Researcher: A phenylalanine sits in a loop of our target, a PAAR repeat-containing protein from the Burkholderia cepacia complex, and a nanobody is modelled against it.

The target sequence is MKRPICVGDATTHGGVVKTASSTFDLDGRKVALLHDVVSCPEHGDNPIMECGEGYSEGGRKWVVHRCRTRCGSQVIASSTGMKIA

The starting nanobody is QVQLQQSGGGLVQAGGSLRLSCAASGRTLDDYLVGWFRQAPGKEREFVGGILWSVGATTYADSVRGRFTISRDDAKATVYLQMNSLKPEDTAVYYCATDRDKRLWPDPKGNWIWGQGTQVTVSS

Predicted starting complex, target first:
Amino acid sequence: MKRPICVGDATTHGGVVKTASSTFDLDGRKVALLHDVVSCPEHGDNPIMECGEGYSEGGRKWVVHRCRTRCGSQVIASSTGMKIA
Amino acid sequence: QVQLQQSGGGLVQAGGSLRLSCAASGRTLDDYLVGWFRQAPGKEREFVGGILWSVGATTYADSVRGRFTISRDDAKATVYLQMNSLKPEDTAVYYCATDRDKRLWPDPKGNWIWGQGTQVTVSS
Repeated sequence: MKRPICVGDATTHGGVVKTASSTFDLDGRKVALLHDVVSCPEHGDNPIMECGEGYSEGGRKWVVHRCRTRCGSQVIASSTGMKIA
Repeated sequence: QVQLQQSGGGLVQAGGSLRLSCAASGRTLDDYLVGWFRQAPGKEREFVGGILWSVGATTYADSVRGRFTISRDDAKATVYLQMNSLKPEDTAVYYCATDRDKRLWPDPKGNWIWGQGTQVTVSS
């Protein structure tokens, strides 16, 4: 499984993951689900449009490292946010 | 098939601590979500918390958040529930369970594989 994305993780456009709708915590931060929101200095707030395989909560799958957002950025997992990293 | 064997539990004074264990056998837990549930007398089984084995992400019911911690030992294929600051309302039979259908989390109506249950009694 690729590294999960949590609230506060960066985007390749200089934004951050603003929302994380899951109940799951990884090293003190909530895991993001498909359609959670990122900020973007260039494009404004927009949703994450890709997700990982396997896990979902309430019908929404977990977002993982390098999933794309609507504005074309990618979310980047913190290496310190993974317990097994 | 995975099989779950529970251990731990017992009687403890309010404010005390206990650790429950849930050992898995039969297959790896790579993609398994392992949950803890509890059932007090006359009540429905309720979710306590869970861990996604592959990455160690955890979730907790609000009633236990900050007091209970779930962890794992990969070498022993074992999930632990560390229960601190126990209260009389934590008295219940505790069950570990694993879910083959990850889309139904944390719905107790899913195809769970259940451990045998462990009594925890917290005296005031």

Modeller: That is target F24, numbering each chain sequentially rather than by an antibody scheme. Binder L33, A57, T59 and W105 surround it, while binder L52 rests on target Y55 and W62. Every structure and binding verdict here comes from computation, not experiment. Each variant is built on, and compared with, the reference, meaning the best design so far.

Researcher: Binder D31 and Y32, in CDR1, make backbone hydrogen bonds to target Y55, and CDR3's R103 lies near the like charge of target K61. Does D31E+Y32G+R103K weaken or strengthen binding?

Modeller: Neither; predicted binding is steady, so the reference stays. E31 only grazes target Y55, but G32 keeps its backbone bond, suggesting that the tyrosine ring is dispensable. K103 gains a backbone bond to target S56, while binder A57 loses target W62.

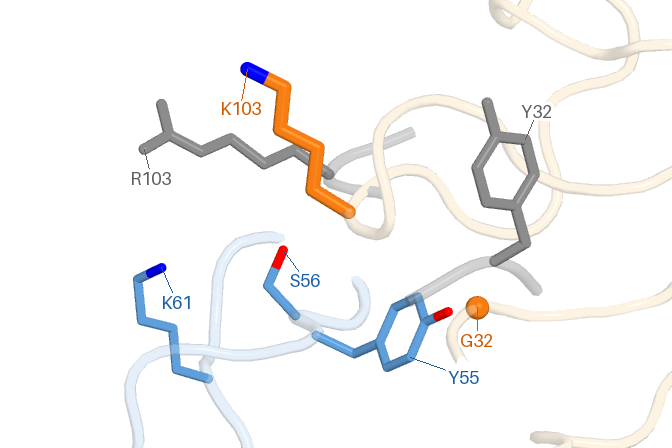
R103K and Y32G near target Y55, S56 and K61, with old side chains gray, new ones orange and target residues blue. The close-ups each come from a single predicted structure, whose polar contacts are dashed; the text goes by what most predictions agree on, which may be fewer bonds.

Researcher: Binder L33 packs against target F24 and Y55, and G50, in CDR2, brushes F24. Could L33V+G50S boost binding?

Modeller: No, it is predicted to reduce binding, and no reliable pose emerges. Valine may cover the two rings less well, or serine may crowd F24.

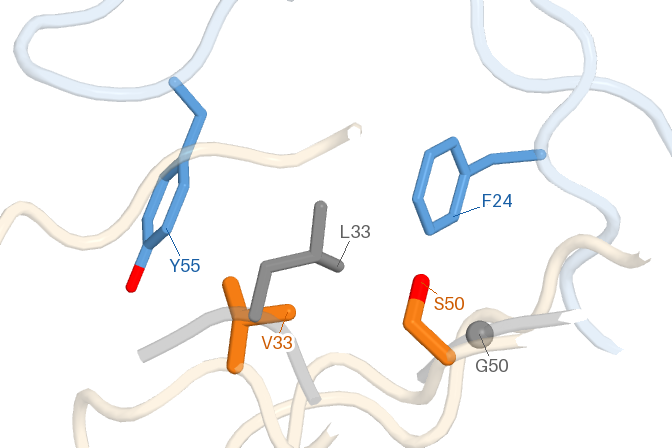
L33V and G50S beside target F24 and Y55.

Researcher: CDR2's T59 hydrogen-bonds to target T23 and its backbone, and packs against T23 and F24. CDR3's W105 lies on target F24 and E57. Is T59W+W105Q a stronger binder, a weaker one, or no change?

Modeller: Much weaker, by prediction, with no dependable pose. Losing the threonine hydroxyl and an aromatic contact together may be too much.

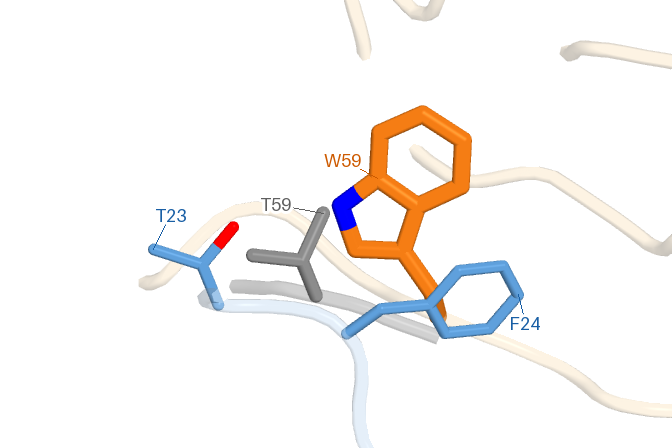
T59W beside target T23 and F24.

Researcher: CDR2's A57 touches target F24 and W62, and binder W105 still lies on target F24 and E57. Does A57K+W105Y lose affinity?

Modeller: Yes, much of the predicted affinity is lost, and the binder cannot be placed with confidence. A long, charged lysine probably suits alanine's tight aromatic niche poorly, though the tyrosine may contribute.

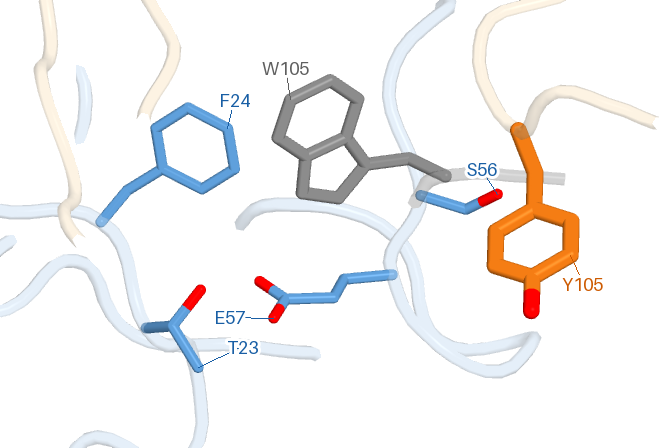
W105Y, laid onto the earlier design's pose, with target T23, F24, S56 and E57.

Researcher: Binder R103 is near target K61, and P106, also in CDR3, has no consistent contact. Does R103E+P106F weaken or strengthen binding?

Modeller: It greatly strengthens predicted binding and becomes the reference. The pose shifts. E103 hydrogen-bonds to target S56 and the backbone of G58 and G59, and packs against E57. F106 settles on target F24, which binder W105 leaves, and binder A57 loses target W62. Binder L104 gains target F24 and Y55, and both it and K102 now pair backbones with target S56. The carboxylate plausibly suits the loop's backbone amides while removing a repulsion, but the two substitutions share the credit.

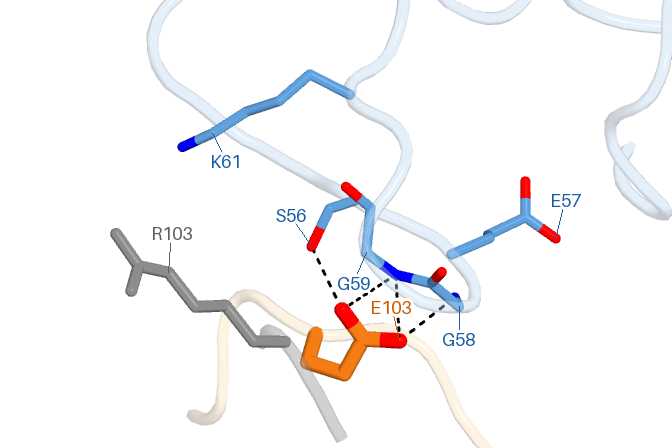
R103E with target S56, E57, G58, G59 and K61.

Researcher: In CDR2, L52 rests on target Y55 and W62, and G56 skims target L26. Besides its backbone bond, binder L104 contacts target F24, Y55, E57 and W62. Could L52I+G56M+L104M boost binding?

Modeller: No, it likely reduces binding sharply. I52 keeps its partners and adds target F24, and M56 hardly engages, but M104 has no lasting contact. Binder E103 loses target S56 and E57, and L33 loses target F24. Leucine's branched shape may be what seats CDR3.

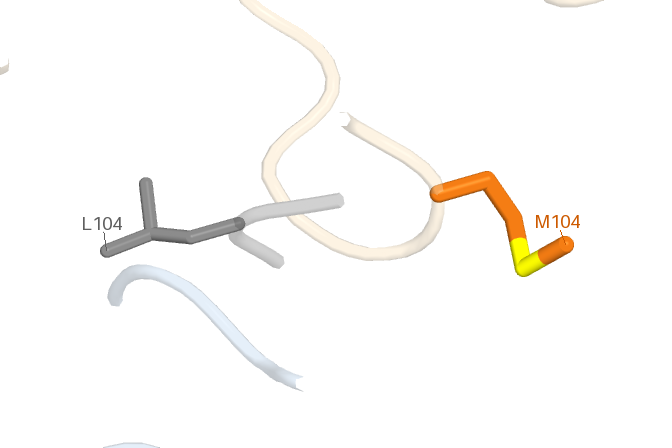
L104M, with the old binder laid onto the new pose and no target residue close enough to draw.

Researcher: CDR1's D30 grazes target Y55. Binder K102 packs against target G54 and Y55, and L104 sits among the aromatics, both bonded to the target S56 backbone. Where does D30M+K102Q+L104R fall: stronger, weaker or unchanged?

Modeller: Far weaker in the prediction. Q102 keeps the packing without the bond, M30 and R104 hold nothing steadily, and binder E103 loses target E57, G58 and G59. Binder T59 and W105 regain some packing, but arginine probably cannot replace leucine in that hydrophobic spot.

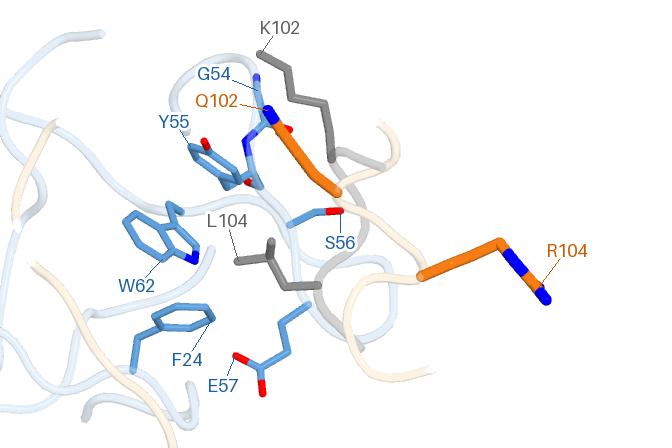
K102Q and L104R with target F24, G54, Y55, S56, E57 and W62.

Researcher: CDR1's T28 and CDR3's D101 have no stable contacts, while CDR2's S54 hydrogen-bonds to target Y55. Does T28S+S54A+D101A lose affinity?

Modeller: No, it gains predicted affinity and becomes the reference. A54 gives up the bond and only brushes target K83, while S28 and A101 show no firm contact in this comparison. The contacts don't explain the gain.

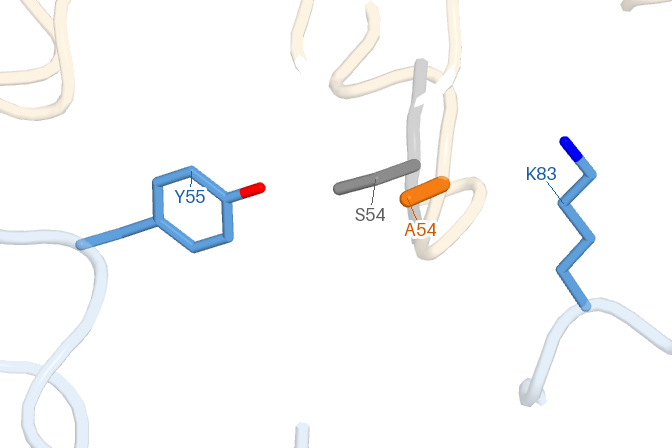
S54A with target Y55 and K83.

Researcher: Binder G56 skims target D25 and L26, and T58, also in CDR2, pairs its backbone with D25. Does G56Y+T58G weaken or strengthen binding?

Modeller: It markedly weakens computed binding. The backbone bond survives and the tyrosine adds no real packing, while binder L33 loses target F24 and L104 loses target E57. Moving a glycine may alter CDR2's shape or flexibility.

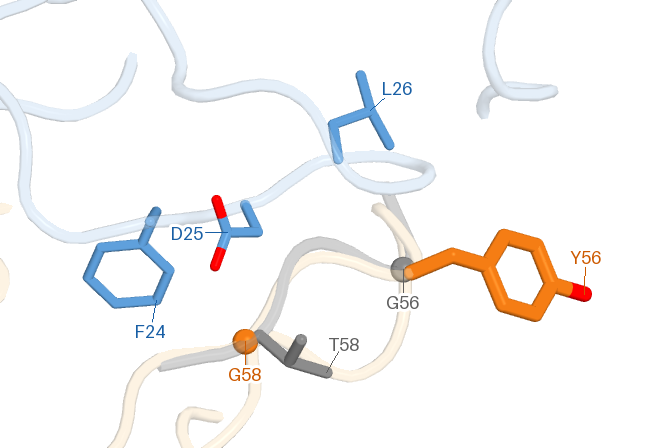
T58G and G56Y beside target F24, D25 and L26.

Researcher: Binder K102 touches target G54 and bonds to the S56 backbone, while binder W105 now has no regular partner. Could K102G+W105D boost binding?

Modeller: Yes, it likely boosts binding, and this is the new reference. G102 keeps the backbone bond, which needs no side chain, and D105 makes no steady contact. No new contact accounts for the gain. Glycine may ease the loop's turn, and the tryptophan seems expendable once binder F106 covers target F24.

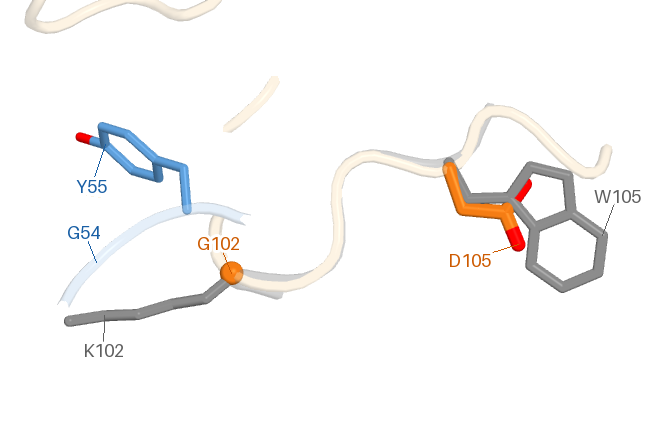
K102G and W105D with target G54 and Y55.

Researcher: In this reference, binder A101 packs against target Y55, G102 bonds to target S56, and E103 holds the target's S56 to G59 stretch. Is A101S+G102E+E103D stronger, weaker or unchanged?

Modeller: A much weaker binder, as modelled. All three positions lose their hold, and binder L104 slips from target F24 and E57 toward G54. Binder V55 and A57 pick up target W62, with V55 leaving target L26. Aspartate keeps the charge but may be too short, although either neighbouring substitution could also unseat the loop.

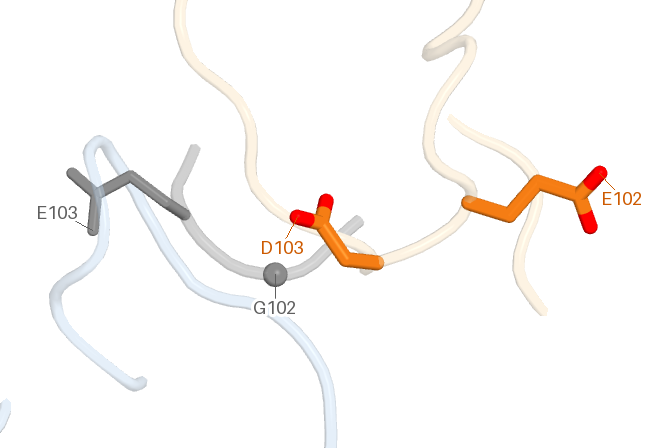
E103D and G102E, with the old binder laid onto the new pose and no target residue near enough to draw.

Researcher: Binder D31 now has no steady contact, and T59 has its hydrogen bonds to target T23. Does D31L+T59V lose affinity?

Modeller: Yes, predicted affinity falls steeply. L31 finds no partner, and V59 still packs against target T23 and F24 but loses both bonds. Valine is roughly threonine's shape without the hydroxyl, so that group is the likeliest cause, though D31L is not ruled out.

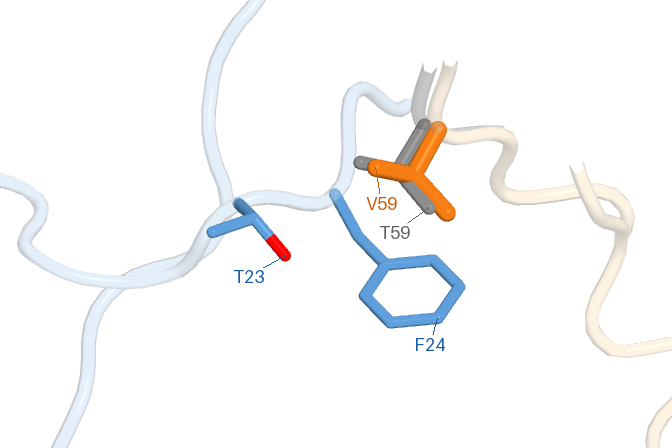
T59V against target T23 and F24.

Researcher: Binder A54 lightly touches target Y55 and M82, and E103 bonds to target S56, G58 and G59. Does A54I+E103W weaken or strengthen binding?

Modeller: It is expected to weaken it greatly. I54 reaches target A85, but W103 merely grazes target S56. Binder L104 loses target Y55, and V55 trades target L26 for W62. An indole presumably cannot replace a carboxylate that accepts several hydrogen bonds.

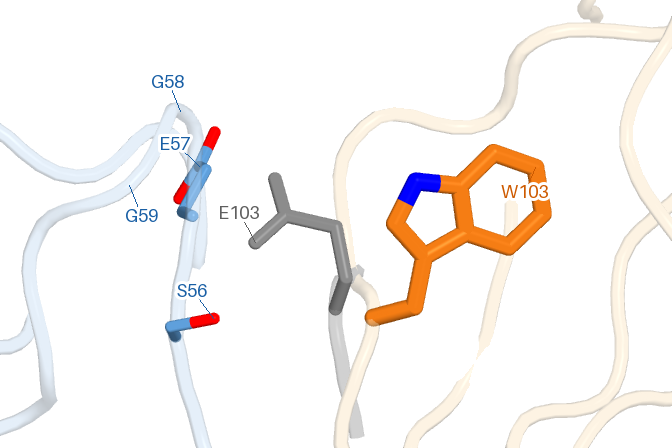
E103W with target S56, E57, G58 and G59.

Researcher: Binder D31 is free, A54 skims target Y55 and M82, and G102 pairs with the target S56 backbone. Could D31L+A54D+G102D boost binding?

Modeller: No, it likely cuts binding substantially, and the pose shifts. L31 stays free, D54 only brushes target K83, and D102 grazes target G54 without the S56 bond. Binder D105 bonds to target S56 instead, but T59 loses a bond to target T23 and A101 leaves target Y55. The new aspartates may push both loops out of register.

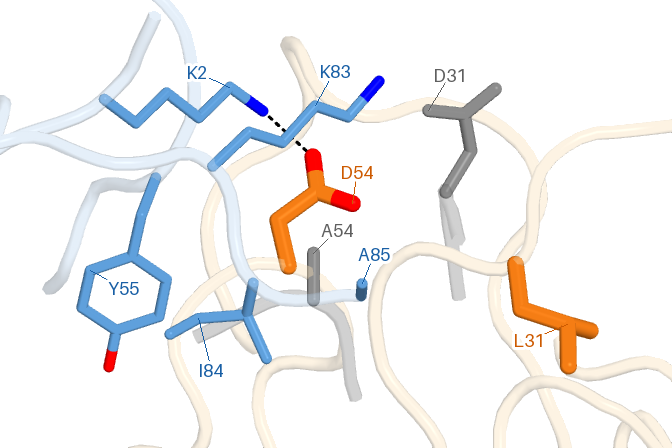
A54D and D31L with target K2, Y55, K83, I84 and A85.

Researcher: Binder L33 and F106 both press on target F24, while CDR3's R100 has no consistent contact. Does L33V+R100L+F106L come out stronger, weaker or unchanged?

Modeller: Far weaker, computationally. V33 contacts target Y55 instead, L106 scarcely reaches target F24, and L100 adds nothing. Binder L52 picks up target F24, but A101 loses target Y55. Shrinking two side chains probably leaves F24 poorly enclosed.

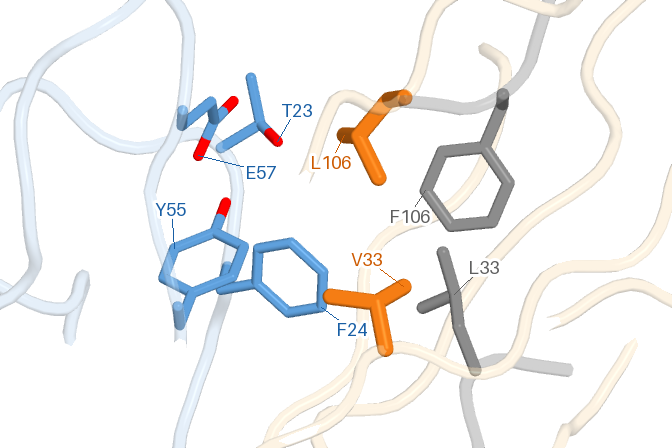
L33V and F106L with target T23, F24, Y55 and E57.

Researcher: Binder V55 packs against target P4 and L26, A57 against target F24 and L26, and G102 bonds to target S56. Does V55I+A57T+G102S lose affinity?

Modeller: Yes, predicted affinity drops heavily, and no trustworthy pose remains. Each substitution adds a little bulk, suggesting a snug fit, but none can be blamed alone.

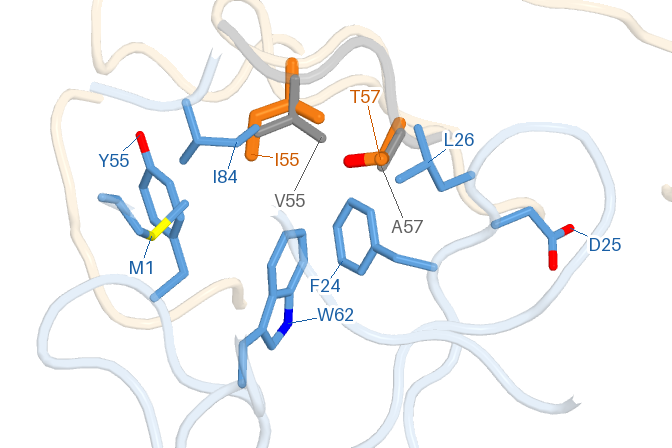
V55I and A57T with target M1, F24, D25, L26, Y55, W62 and I84.

Researcher: Binder A57 lies on target F24 and L26, T59 bonds to target T23, and L104 sits against target F24, Y55, E57 and W62. Does A57F+T59I+L104Y weaken or strengthen binding?

Modeller: It severely weakens modelled binding, leaving no credible pose. Two new rings may overfill the space around target F24, while isoleucine lacks the hydroxyl for target T23.

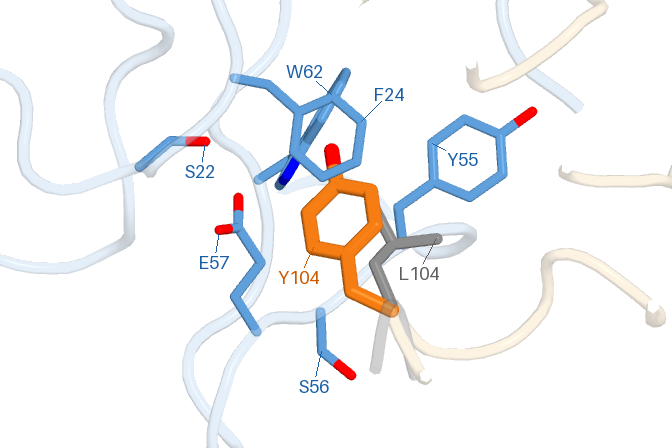
L104Y, laid onto the earlier design's pose, with target S22, F24, Y55, S56, E57 and W62.

Researcher: Which design is best overall, and what does this target want?

Modeller: The best carries T28S+S54A+D101A+K102G+R103E+W105D+P106F. It is predicted to bind far better than the start, with a confidently modelled interface.

Its sequence is QVQLQQSGGGLVQAGGSLRLSCAASGRSLDDYLVGWFRQAPGKEREFVGGILWAVGATTYADSVRGRFTISRDDAKATVYLQMNSLKPEDTAVYYCATDRAGELDFDPKGNWIWGQGTQVTVSS

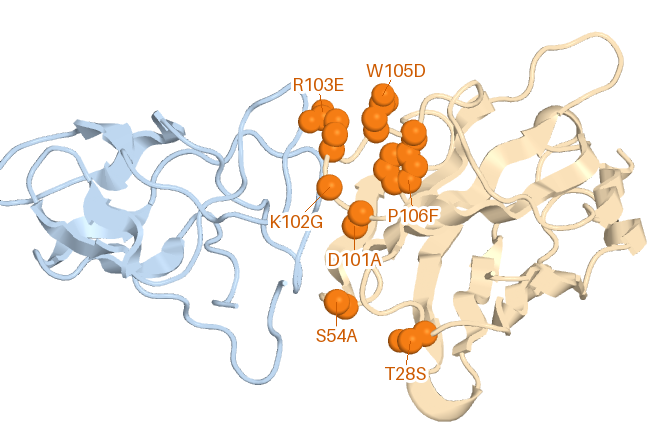
The final complex, with the target pale blue, the binder pale orange and side chains that differ from the start as orange spheres.

Modeller: The predictions favor closely fitted hydrophobic cover for target F24, Y55 and W62, supplied by binder L33, L52, L104 and F106, with compact V55 and A57 against target L26. They favor polar anchors on either side. Binder T59 offers a hydroxyl to target T23, beside the backbone bond from binder T58 to target D25. Binder E103 offers a long acidic side chain to the target's S56 to G59 loop, while binder G102 and L104 pair backbones with target S56.

They disfavor replacing binder L104 or E103, losing the hydroxyl at 59, enlarging A57, and shrinking L33 or F106. Because every variant combines substitutions, these preferences for single positions remain inferences.